Practice problems in antibody binder design: a MoaD/ThiS family protein from Bacteria

Target, a MoaD/ThiS family protein: MKEAPEMSIRLHLPSRFYYLYEGRDVLDVPGKSVAECLDELVRIIPLMKKALSYASGSMDPHIKVLVNQERVGREGLARKVNDGDEIHFVLGTA
Starting antibody Fv, heavy and light chains, each numbered sequentially as shown: VH: DVQLVESGGGLVQPGGSRKLSCSASGFTISESAMHWVRQAPEKGLEWVAYITQSGGEKYYADTVKGRFTISRDDPKNTLFLQMTSLRSEDTAMYYCVRVYYENYTELKYFWGQGTTLTVSS VL: DIVMTQATSSVPVTPGESVSISCRSSKSLQVGEDESLLYWFLQRPGQSPQLLIYRASTRASGVPDRFSGSGSGTAFTLTISRLEAEDVGVYYCMQGREPPYTFGAGTKLELK

Modelled complex:
Amino acid sequence: MKEAPEMSIRLHLPSRFYYLYEGRDVLDVPGKSVAECLDELVRIIPLMKKALSYASGSMDPHIKVLVNQERVGREGLARKVNDGDEIHFVLGTA
Amino acid sequence: DVQLVESGGGLVQPGGSRKLSCSASGFTISESAMHWVRQAPEKGLEWVAYITQSGGEKYYADTVKGRFTISRDDPKNTLFLQMTSLRSEDTAMYYCVRVYYENYTELKYFWGQGTTLTVSS
Amino acid sequence: DIVMTQATSSVPVTPGESVSISCRSSKSLQVGEDESLLYWFLQRPGQSPQLLIYRASTRASGVPDRFSGSGSGTAFTLTISRLEAEDVGVYYCMQGREPPYTFGAGTKLELK
Repeated sequence: MKEAPEMSIRLHLPSRFYYLYEGRDVLDVPGKSVAECLDELVRIIPLMKKALSYASGSMDPHIKVLVNQERVGREGLARKVNDGDEIHFVLGTA
Repeated sequence: DVQLVESGGGLVQPGGSRKLSCSASGFTISESAMHWVRQAPEKGLEWVAYITQSGGEKYYADTVKGRFTISRDDPKNTLFLQMTSLRSEDTAMYYCVRVYYENYTELKYFWGQGTTLTVSS
Repeated sequence: DIVMTQATSSVPVTPGESVSISCRSSKSLQVGEDESLLYWFLQRPGQSPQLLIYRASTRASGVPDRFSGSGSGTAFTLTISRLEAEDVGVYYCMQGREPPYTFGAGTKLELK
């Protein structure tokens, strides 16, 4: 009935992999870091683990991570996030 | 309760245009990918178009590419199919289909009851 | 485009028997190591279609366990054990591997 409590991060999944999540390319997940949000994503959509090559806090380097439109720096997947933040996963070659 | 209601069908001349609508009630389409699927009289199912949840990707069957445009208006809880250059082979029942996960584990395809488009030759 | 083939168009059936419906694709539907993006739908007379099986073998919620899906790659089977009269209708396979998504032509189950 009601939406989940406001303890969530909005994930925008790579459009190239839309078939793995049946066209649902936006999800709200809990987490205090990009890595924690990815752990929850993989729990919800297990096929994303292989698609992103996600393991042990690392991910396919060809996938860019943006938090609120800013590319994450040297902290990588450990980058902290707060409720209401948005994370974009974008396939690219920068 | 929960409904998808298609509208906008009817009789149209070849070469004409028509915009189908699909209004949702009892839920919001903003969390779902959406499809149009059609079924010609006494024939099988044919996928027509697909739009992702965000609207970031749209895909079409080869038979309609360039003539049909899928779009969504999530604030109005409505899906559209704009059709142009209609042909007799476009005659069919058109279904609106919502695709979503219930409880993160249960994939659902929820179909409307359809609207009939007839393109007279 | 991926062509989906259901070679049998109609199967007369009797309640209580087991029935298998085949579907083949012109290209592999496999993703990763153990998933195939193959879906089965049932359209009962006068009704909209309903999802029975997704990812080749996962039964949709509310679908009785007498329905089972098997196969991978390019060859798939839907099996109905202990068929009931309400199971009559047209069964369609669909691939979701790549656009344009495509259906098989359908296999109709009808009572003898």

The structures and the binding outcomes below are all computed, not measured, and any of them could be mistaken.

Problem: The starting design is the first reference. Its light-chain P99, in CDR-L3, packs on target Y18. Is binding impaired by light-chain P99->G?

Solution: Not at all; predicted binding is enhanced, and this mutant becomes the reference. G99 now makes a hydrogen bond to Y18 through its own backbone. Proline has no backbone N-H and glycine does, so the smaller residue probably trades a ring contact for a polar one.

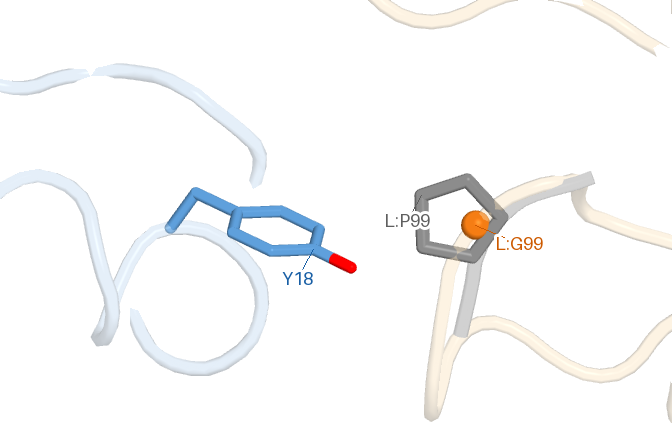
Close-up of light-chain P99->G with target Y18; the old side chain is gray, the new one orange and the target blue. The close-ups each come from a single predicted structure, whose polar contacts are dashed; the text goes by what most predictions agree on, which may be fewer bonds.

Problem: Heavy-chain Y104, in CDR-H3, packs on target A4 and I44. Suppose heavy-chain Y104->L were present. Would this binder become a poorer binder of the target?

Solution: No, it is predicted to be about as good as before, and the reference stays. L104 keeps its packing on I44 but loses A4. Leucine is smaller than tyrosine yet still greasy, which likely suits the aliphatic I44 well enough.

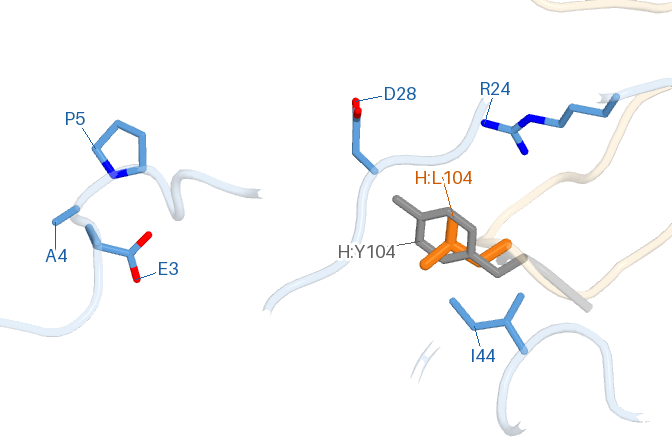
Close-up of heavy-chain Y104->L with target residues including A4, R24 and I44.

Problem: Heavy-chain L107, also in CDR-H3, packs on target E22, while Y104 sits on A4 and I44 as before. True or false: heavy-chain Y104->L + L107->S would cost the binder some of its binding to the target.

Solution: True, and the predicted loss is large, so the reference stays. The model places neither new side chain reliably, so no new contacts can be read. Y104->L alone is roughly neutral against this same reference, which points to L107->S, or to the pairing, as the source of the harm. Serine offers much less nonpolar surface than leucine.

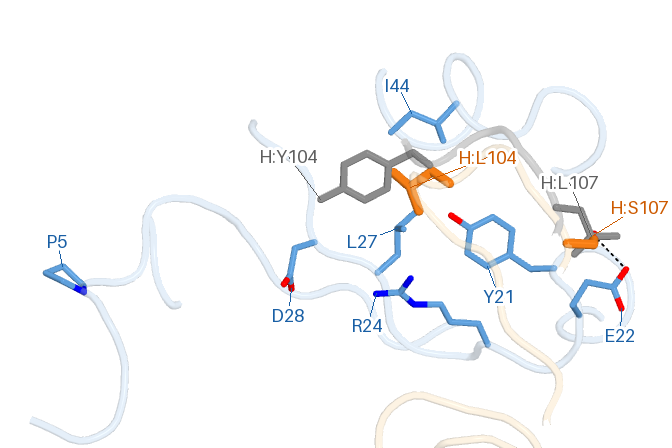
Close-up of heavy-chain Y104->L + L107->S with target residues including E22, R24 and I44.

Problem: Heavy-chain Q53, in CDR-H2, pairs backbone to backbone with target G23 and packs on target R24. Heavy-chain N103, in CDR-H3, has no steady contact with the target. Determine whether the heavy-chain Q53->K + N103->R variant retains, exceeds, or falls short of the binding of the reference.

Solution: It exceeds it, by prediction, and becomes the reference. K53 keeps the backbone pairing with G23 and packs on target V26 instead of R24. R103 still has no steady contact. Moving a side chain off the positively charged R24 may suit lysine, but the two substitutions arrive together and neither can be given the credit.

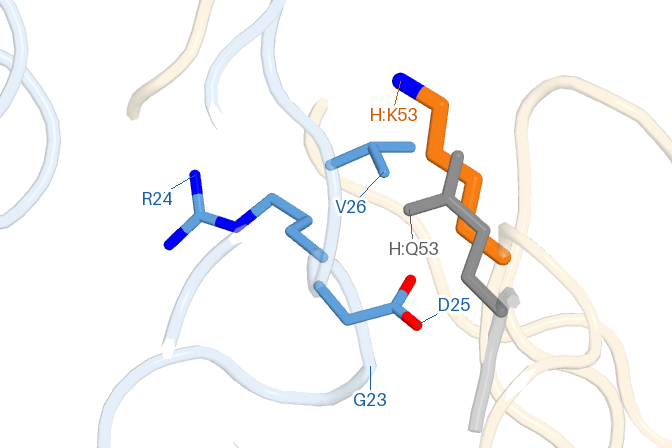
Close-up of heavy-chain Q53->K with target G23, R24, D25 and V26.

Problem: In CDR-H3, heavy-chain Y101 hydrogen-bonds to target E22 and packs on E22 and R24. Y104 packs on target I44, and its backbone hydrogen-bonds to R24. Is binding impaired by heavy-chain Y101->F + Y104->L?

Solution: No; predicted binding is enhanced, and the mutant becomes the reference. F101 gives up the hydrogen bond to E22 but keeps its packing on E22 and R24. L104 keeps both of the old contacts. Perhaps the aromatic ring at 101 matters more than its hydroxyl, though the paired substitutions leave this unproven.

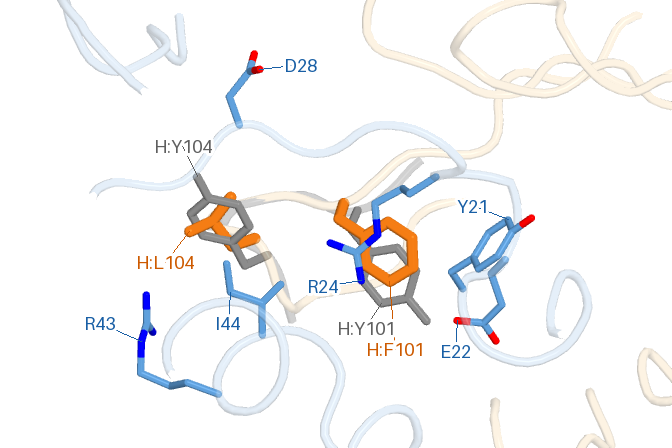
Close-up of heavy-chain Y101->F + Y104->L with target residues including E22, R24 and I44.

Problem: Light-chain P100, in CDR-L3, has no steady contact with the target. Suppose light-chain P100->S were present. Would this binder become a poorer binder of the target?

Solution: No, a better one, according to the prediction, and it becomes the reference. S100 does not touch the target steadily either, so the contacts do not explain the gain. An effect on the shape of the loop is possible, since serine lacks proline's rigid ring.

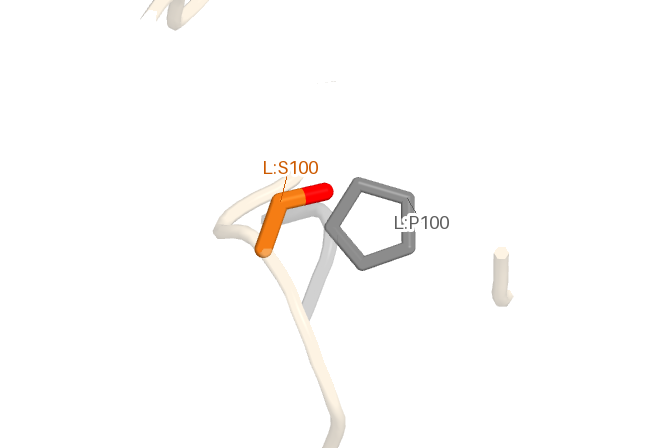
Close-up of light-chain P100->S, with no target residue near enough to be drawn.

Problem: Heavy-chain Y59, in CDR-H2, packs on target Y18. True or false: heavy-chain Y59->F would cost the binder some of its binding to the target.

Solution: False; predicted binding is retained at about the same level, and the reference stays. F59 still packs on Y18. The two side chains share an aromatic ring and differ by one hydroxyl, which seems to add little here.

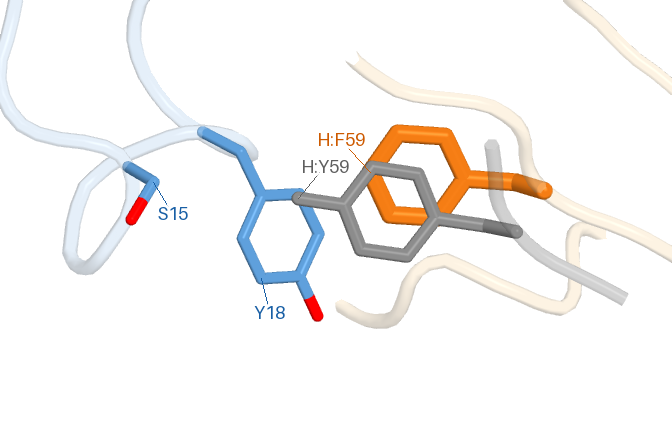
Close-up of heavy-chain Y59->F with target S15 and Y18.

Problem: Heavy-chain A33, in CDR-H1, packs on target G23. Determine whether the heavy-chain A33->S variant retains, exceeds, or falls short of the binding of the reference.

Solution: It retains it, within what the prediction can tell, and the reference stays. S33 packs on G23 just as alanine does. Both residues are small, which is probably why the exchange is tolerated.

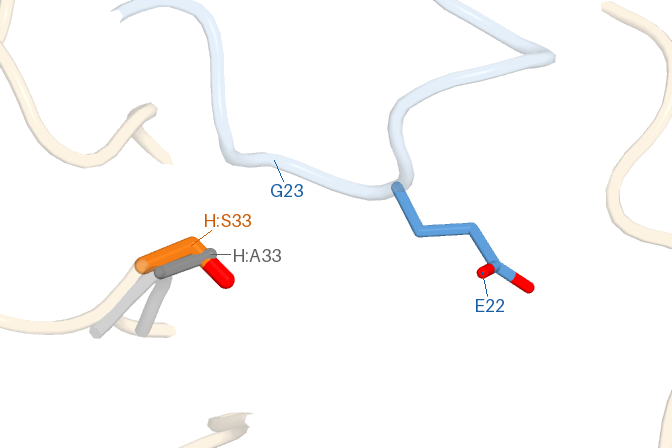
Close-up of heavy-chain A33->S with target E22 and G23.

Problem: In the reference, heavy-chain K53 pairs with the backbone of target G23 and packs on V26. L104 packs on target I44, and its backbone hydrogen-bonds to R24. Is binding impaired by heavy-chain K53->Q + L104->Y?

Solution: Yes, it is predicted to be impaired, and the reference stays. Q53 keeps the G23 pairing, returns to R24 and adds a side-chain hydrogen bond to the backbone of V26. Y104 keeps the contacts leucine had. The whole pose shifts, however, and heavy-chain E57 loses its contacts with target S15 and Y21. That loss may contribute, but the share of each substitution is unknown.

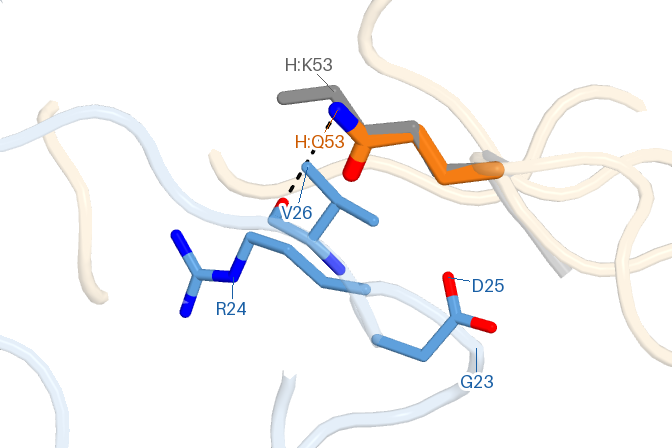
Close-up of heavy-chain K53->Q with target G23, R24, D25 and V26.

Problem: Heavy-chain Y50, in CDR-H2, makes only slight contact with target Y18 and G23. Suppose heavy-chain Y50->G were present. Would this binder become a poorer binder of the target?

Solution: Yes, a poorer one by prediction, and the reference stays. G50 has no steady contact with the target, and the hydrogen bond from heavy-chain E57 to target Y21 disappears too. Removing a large aromatic side chain probably leaves this part of the interface less well filled.

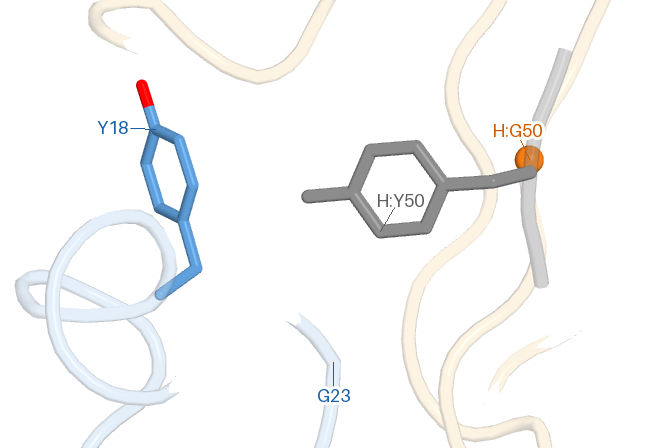
Close-up of heavy-chain Y50->G with target Y18 and G23.

Problem: Heavy-chain F101 packs on target E22 and R24, and the backbone of light-chain G99 hydrogen-bonds to target Y18. True or false: heavy-chain F101->Y + light-chain G99->P would cost the binder some of its binding to the target.

Solution: True, with a large predicted loss, and the reference stays. Y101 keeps the packing and gains a hydrogen bond to E22, while P99 packs on Y18 without the backbone hydrogen bond. Losing that bond may hurt, in line with the gain when glycine first enters at 99, but this pair does not isolate it.

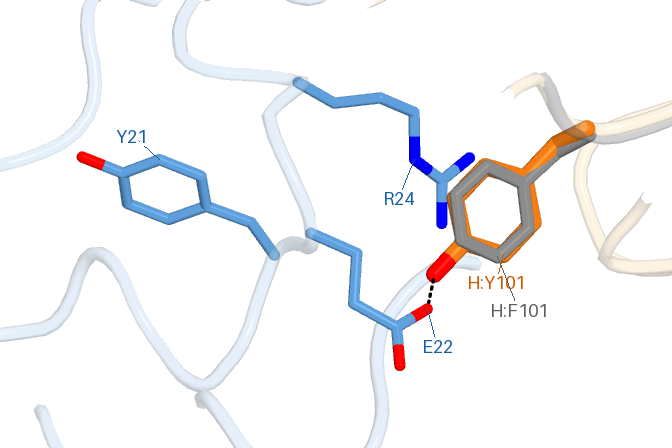
Close-up of heavy-chain F101->Y with target Y21, E22 and R24.

Problem: Heavy-chain G56, in CDR-H2, only grazes target D25. Determine whether the heavy-chain G56->S variant retains, exceeds, or falls short of the binding of the reference.

Solution: It retains it, as far as the prediction shows, and the reference stays. S56 gains a hydrogen bond to D25, yet there is no visible benefit. Heavy-chain T105 loses its packing on target I44, which might offset the gain.

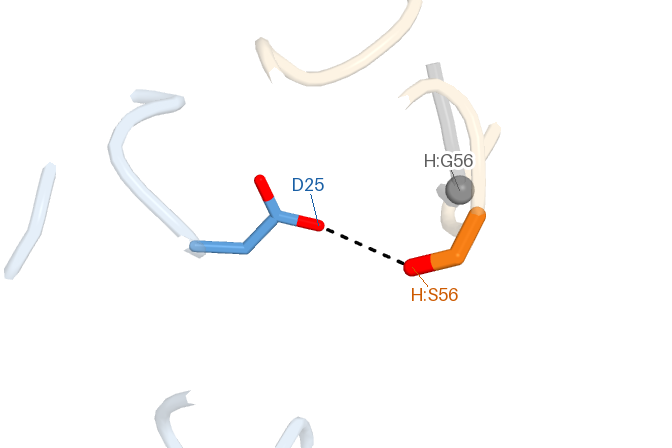
Close-up of heavy-chain G56->S with target D25.

Problem: Heavy-chain L107 now makes only light contact with target E22. Is binding impaired by heavy-chain L107->Y?

Solution: Yes, predicted binding is impaired, and the reference stays. Y107 actually packs more firmly on E22, so the contacts do not explain the loss. A bulkier ring may strain its surroundings, but that is only a guess.

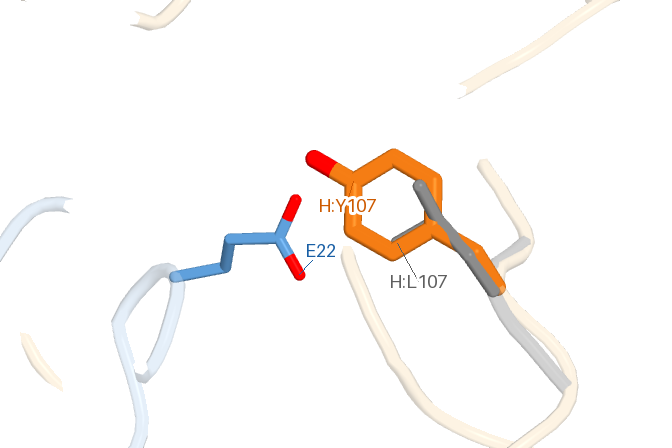
Close-up of heavy-chain L107->Y with target E22.

Problem: Light-chain R97, in CDR-L3, packs on target Y19. Suppose light-chain R97->M were present. Would this binder become a poorer binder of the target?

Solution: Yes, a poorer one is predicted, and the reference stays. M97 makes only faint contact with Y18 and Y19. Methionine is shorter and uncharged, so it likely covers the Y19 ring less well than arginine does.

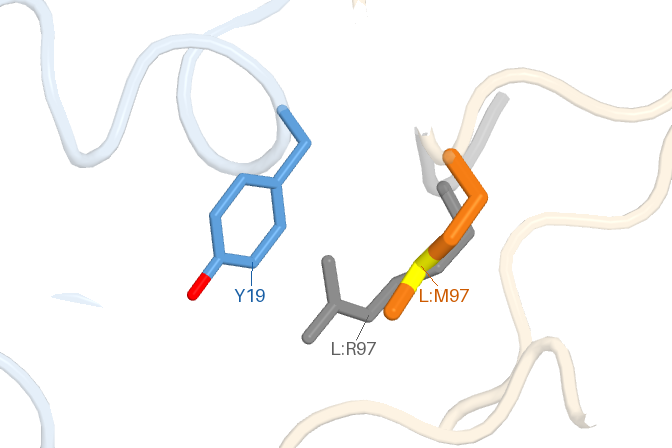
Close-up of light-chain R97->M with target Y19.

Problem: Heavy-chain S54, in CDR-H2, hydrogen-bonds to target D25 through both its side chain and its backbone, and packs on V26. True or false: heavy-chain S54->E would cost the binder some of its binding to the target.

Solution: True, and the predicted loss is large, so the reference stays. E54 forms a salt bridge with target R10 and keeps the backbone hydrogen bond to D25, but its side chain no longer hydrogen-bonds there. Placing a negative charge beside the negative D25 is probably unfavorable.

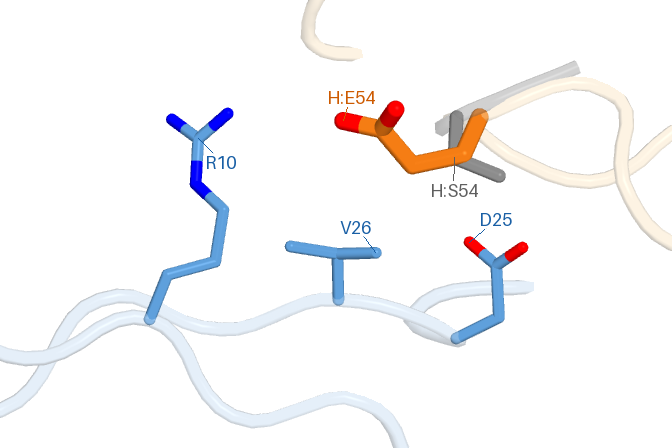
Close-up of heavy-chain S54->E with target R10, D25 and V26.

Problem: The same S54 holds the same contacts with target D25 and V26. Determine whether the heavy-chain S54->Q variant retains, exceeds, or falls short of the binding of the reference.

Solution: It falls far short of it, by prediction, and the reference stays. Q54 keeps the backbone hydrogen bond to D25 and the packing on V26, but loses the side-chain hydrogen bond to D25. Glutamine is neutral, so charge cannot be the whole story at 54; the lost hydrogen bond, common to both mutants, is a likelier shared cause.

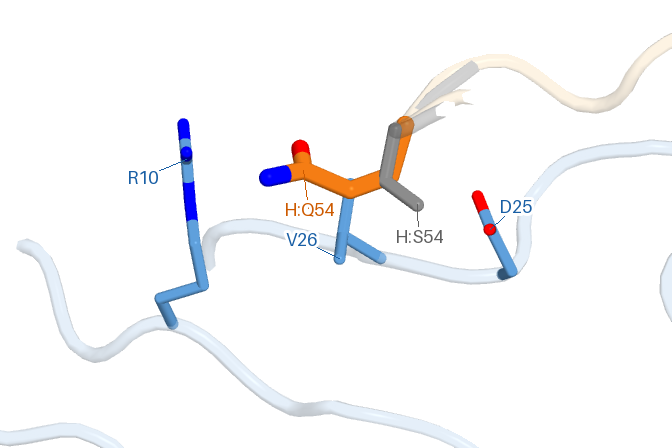
Close-up of heavy-chain S54->Q with target R10, D25 and V26.

The best design overall is the last reference, which carries heavy-chain Q53->K, Y101->F, N103->R and Y104->L with light-chain P99->G and P100->S. It is predicted to bind far better than the starting design.

Final design: VH: DVQLVESGGGLVQPGGSRKLSCSASGFTISESAMHWVRQAPEKGLEWVAYITKSGGEKYYADTVKGRFTISRDDPKNTLFLQMTSLRSEDTAMYYCVRVYFERLTELKYFWGQGTTLTVSS VL: DIVMTQATSSVPVTPGESVSISCRSSKSLQVGEDESLLYWFLQRPGQSPQLLIYRASTRASGVPDRFSGSGSGTAFTLTISRLEAEDVGVYYCMQGREGSYTFGAGTKLELK

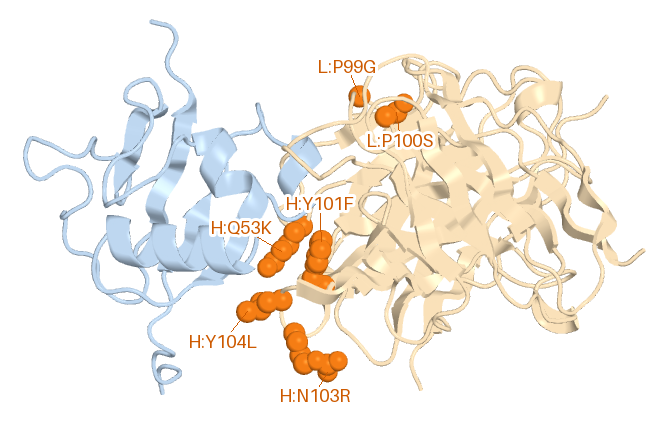
The whole final complex, target pale blue and binder pale orange, with side chains that differ from the start shown as orange spheres.

What does this target want from a binder? The predictions favor a small serine at heavy-chain 54, hydrogen-bonded to target D25; the longer E and Q both do badly. Heavy-chain 50 wants its tyrosine rather than glycine. An aromatic ring at 59 suits Y18, with or without the hydroxyl, and 33 accepts alanine or serine against G23. In CDR-H3, leucine at 107 is favored over tyrosine and probably over serine. Leucine at 104 suits I44 at least as well as tyrosine. Phenylalanine at 101 and lysine at 53 belong to the best design, but their own effects are never isolated. On the light chain, keep arginine at 97 against Y19, glycine at 99 for its backbone hydrogen bond to Y18, and serine rather than proline at 100. Avoid long side chains beside D25, and do not assume that an added contact means better binding: L107->Y and S54->E each gain one and are still predicted to be worse.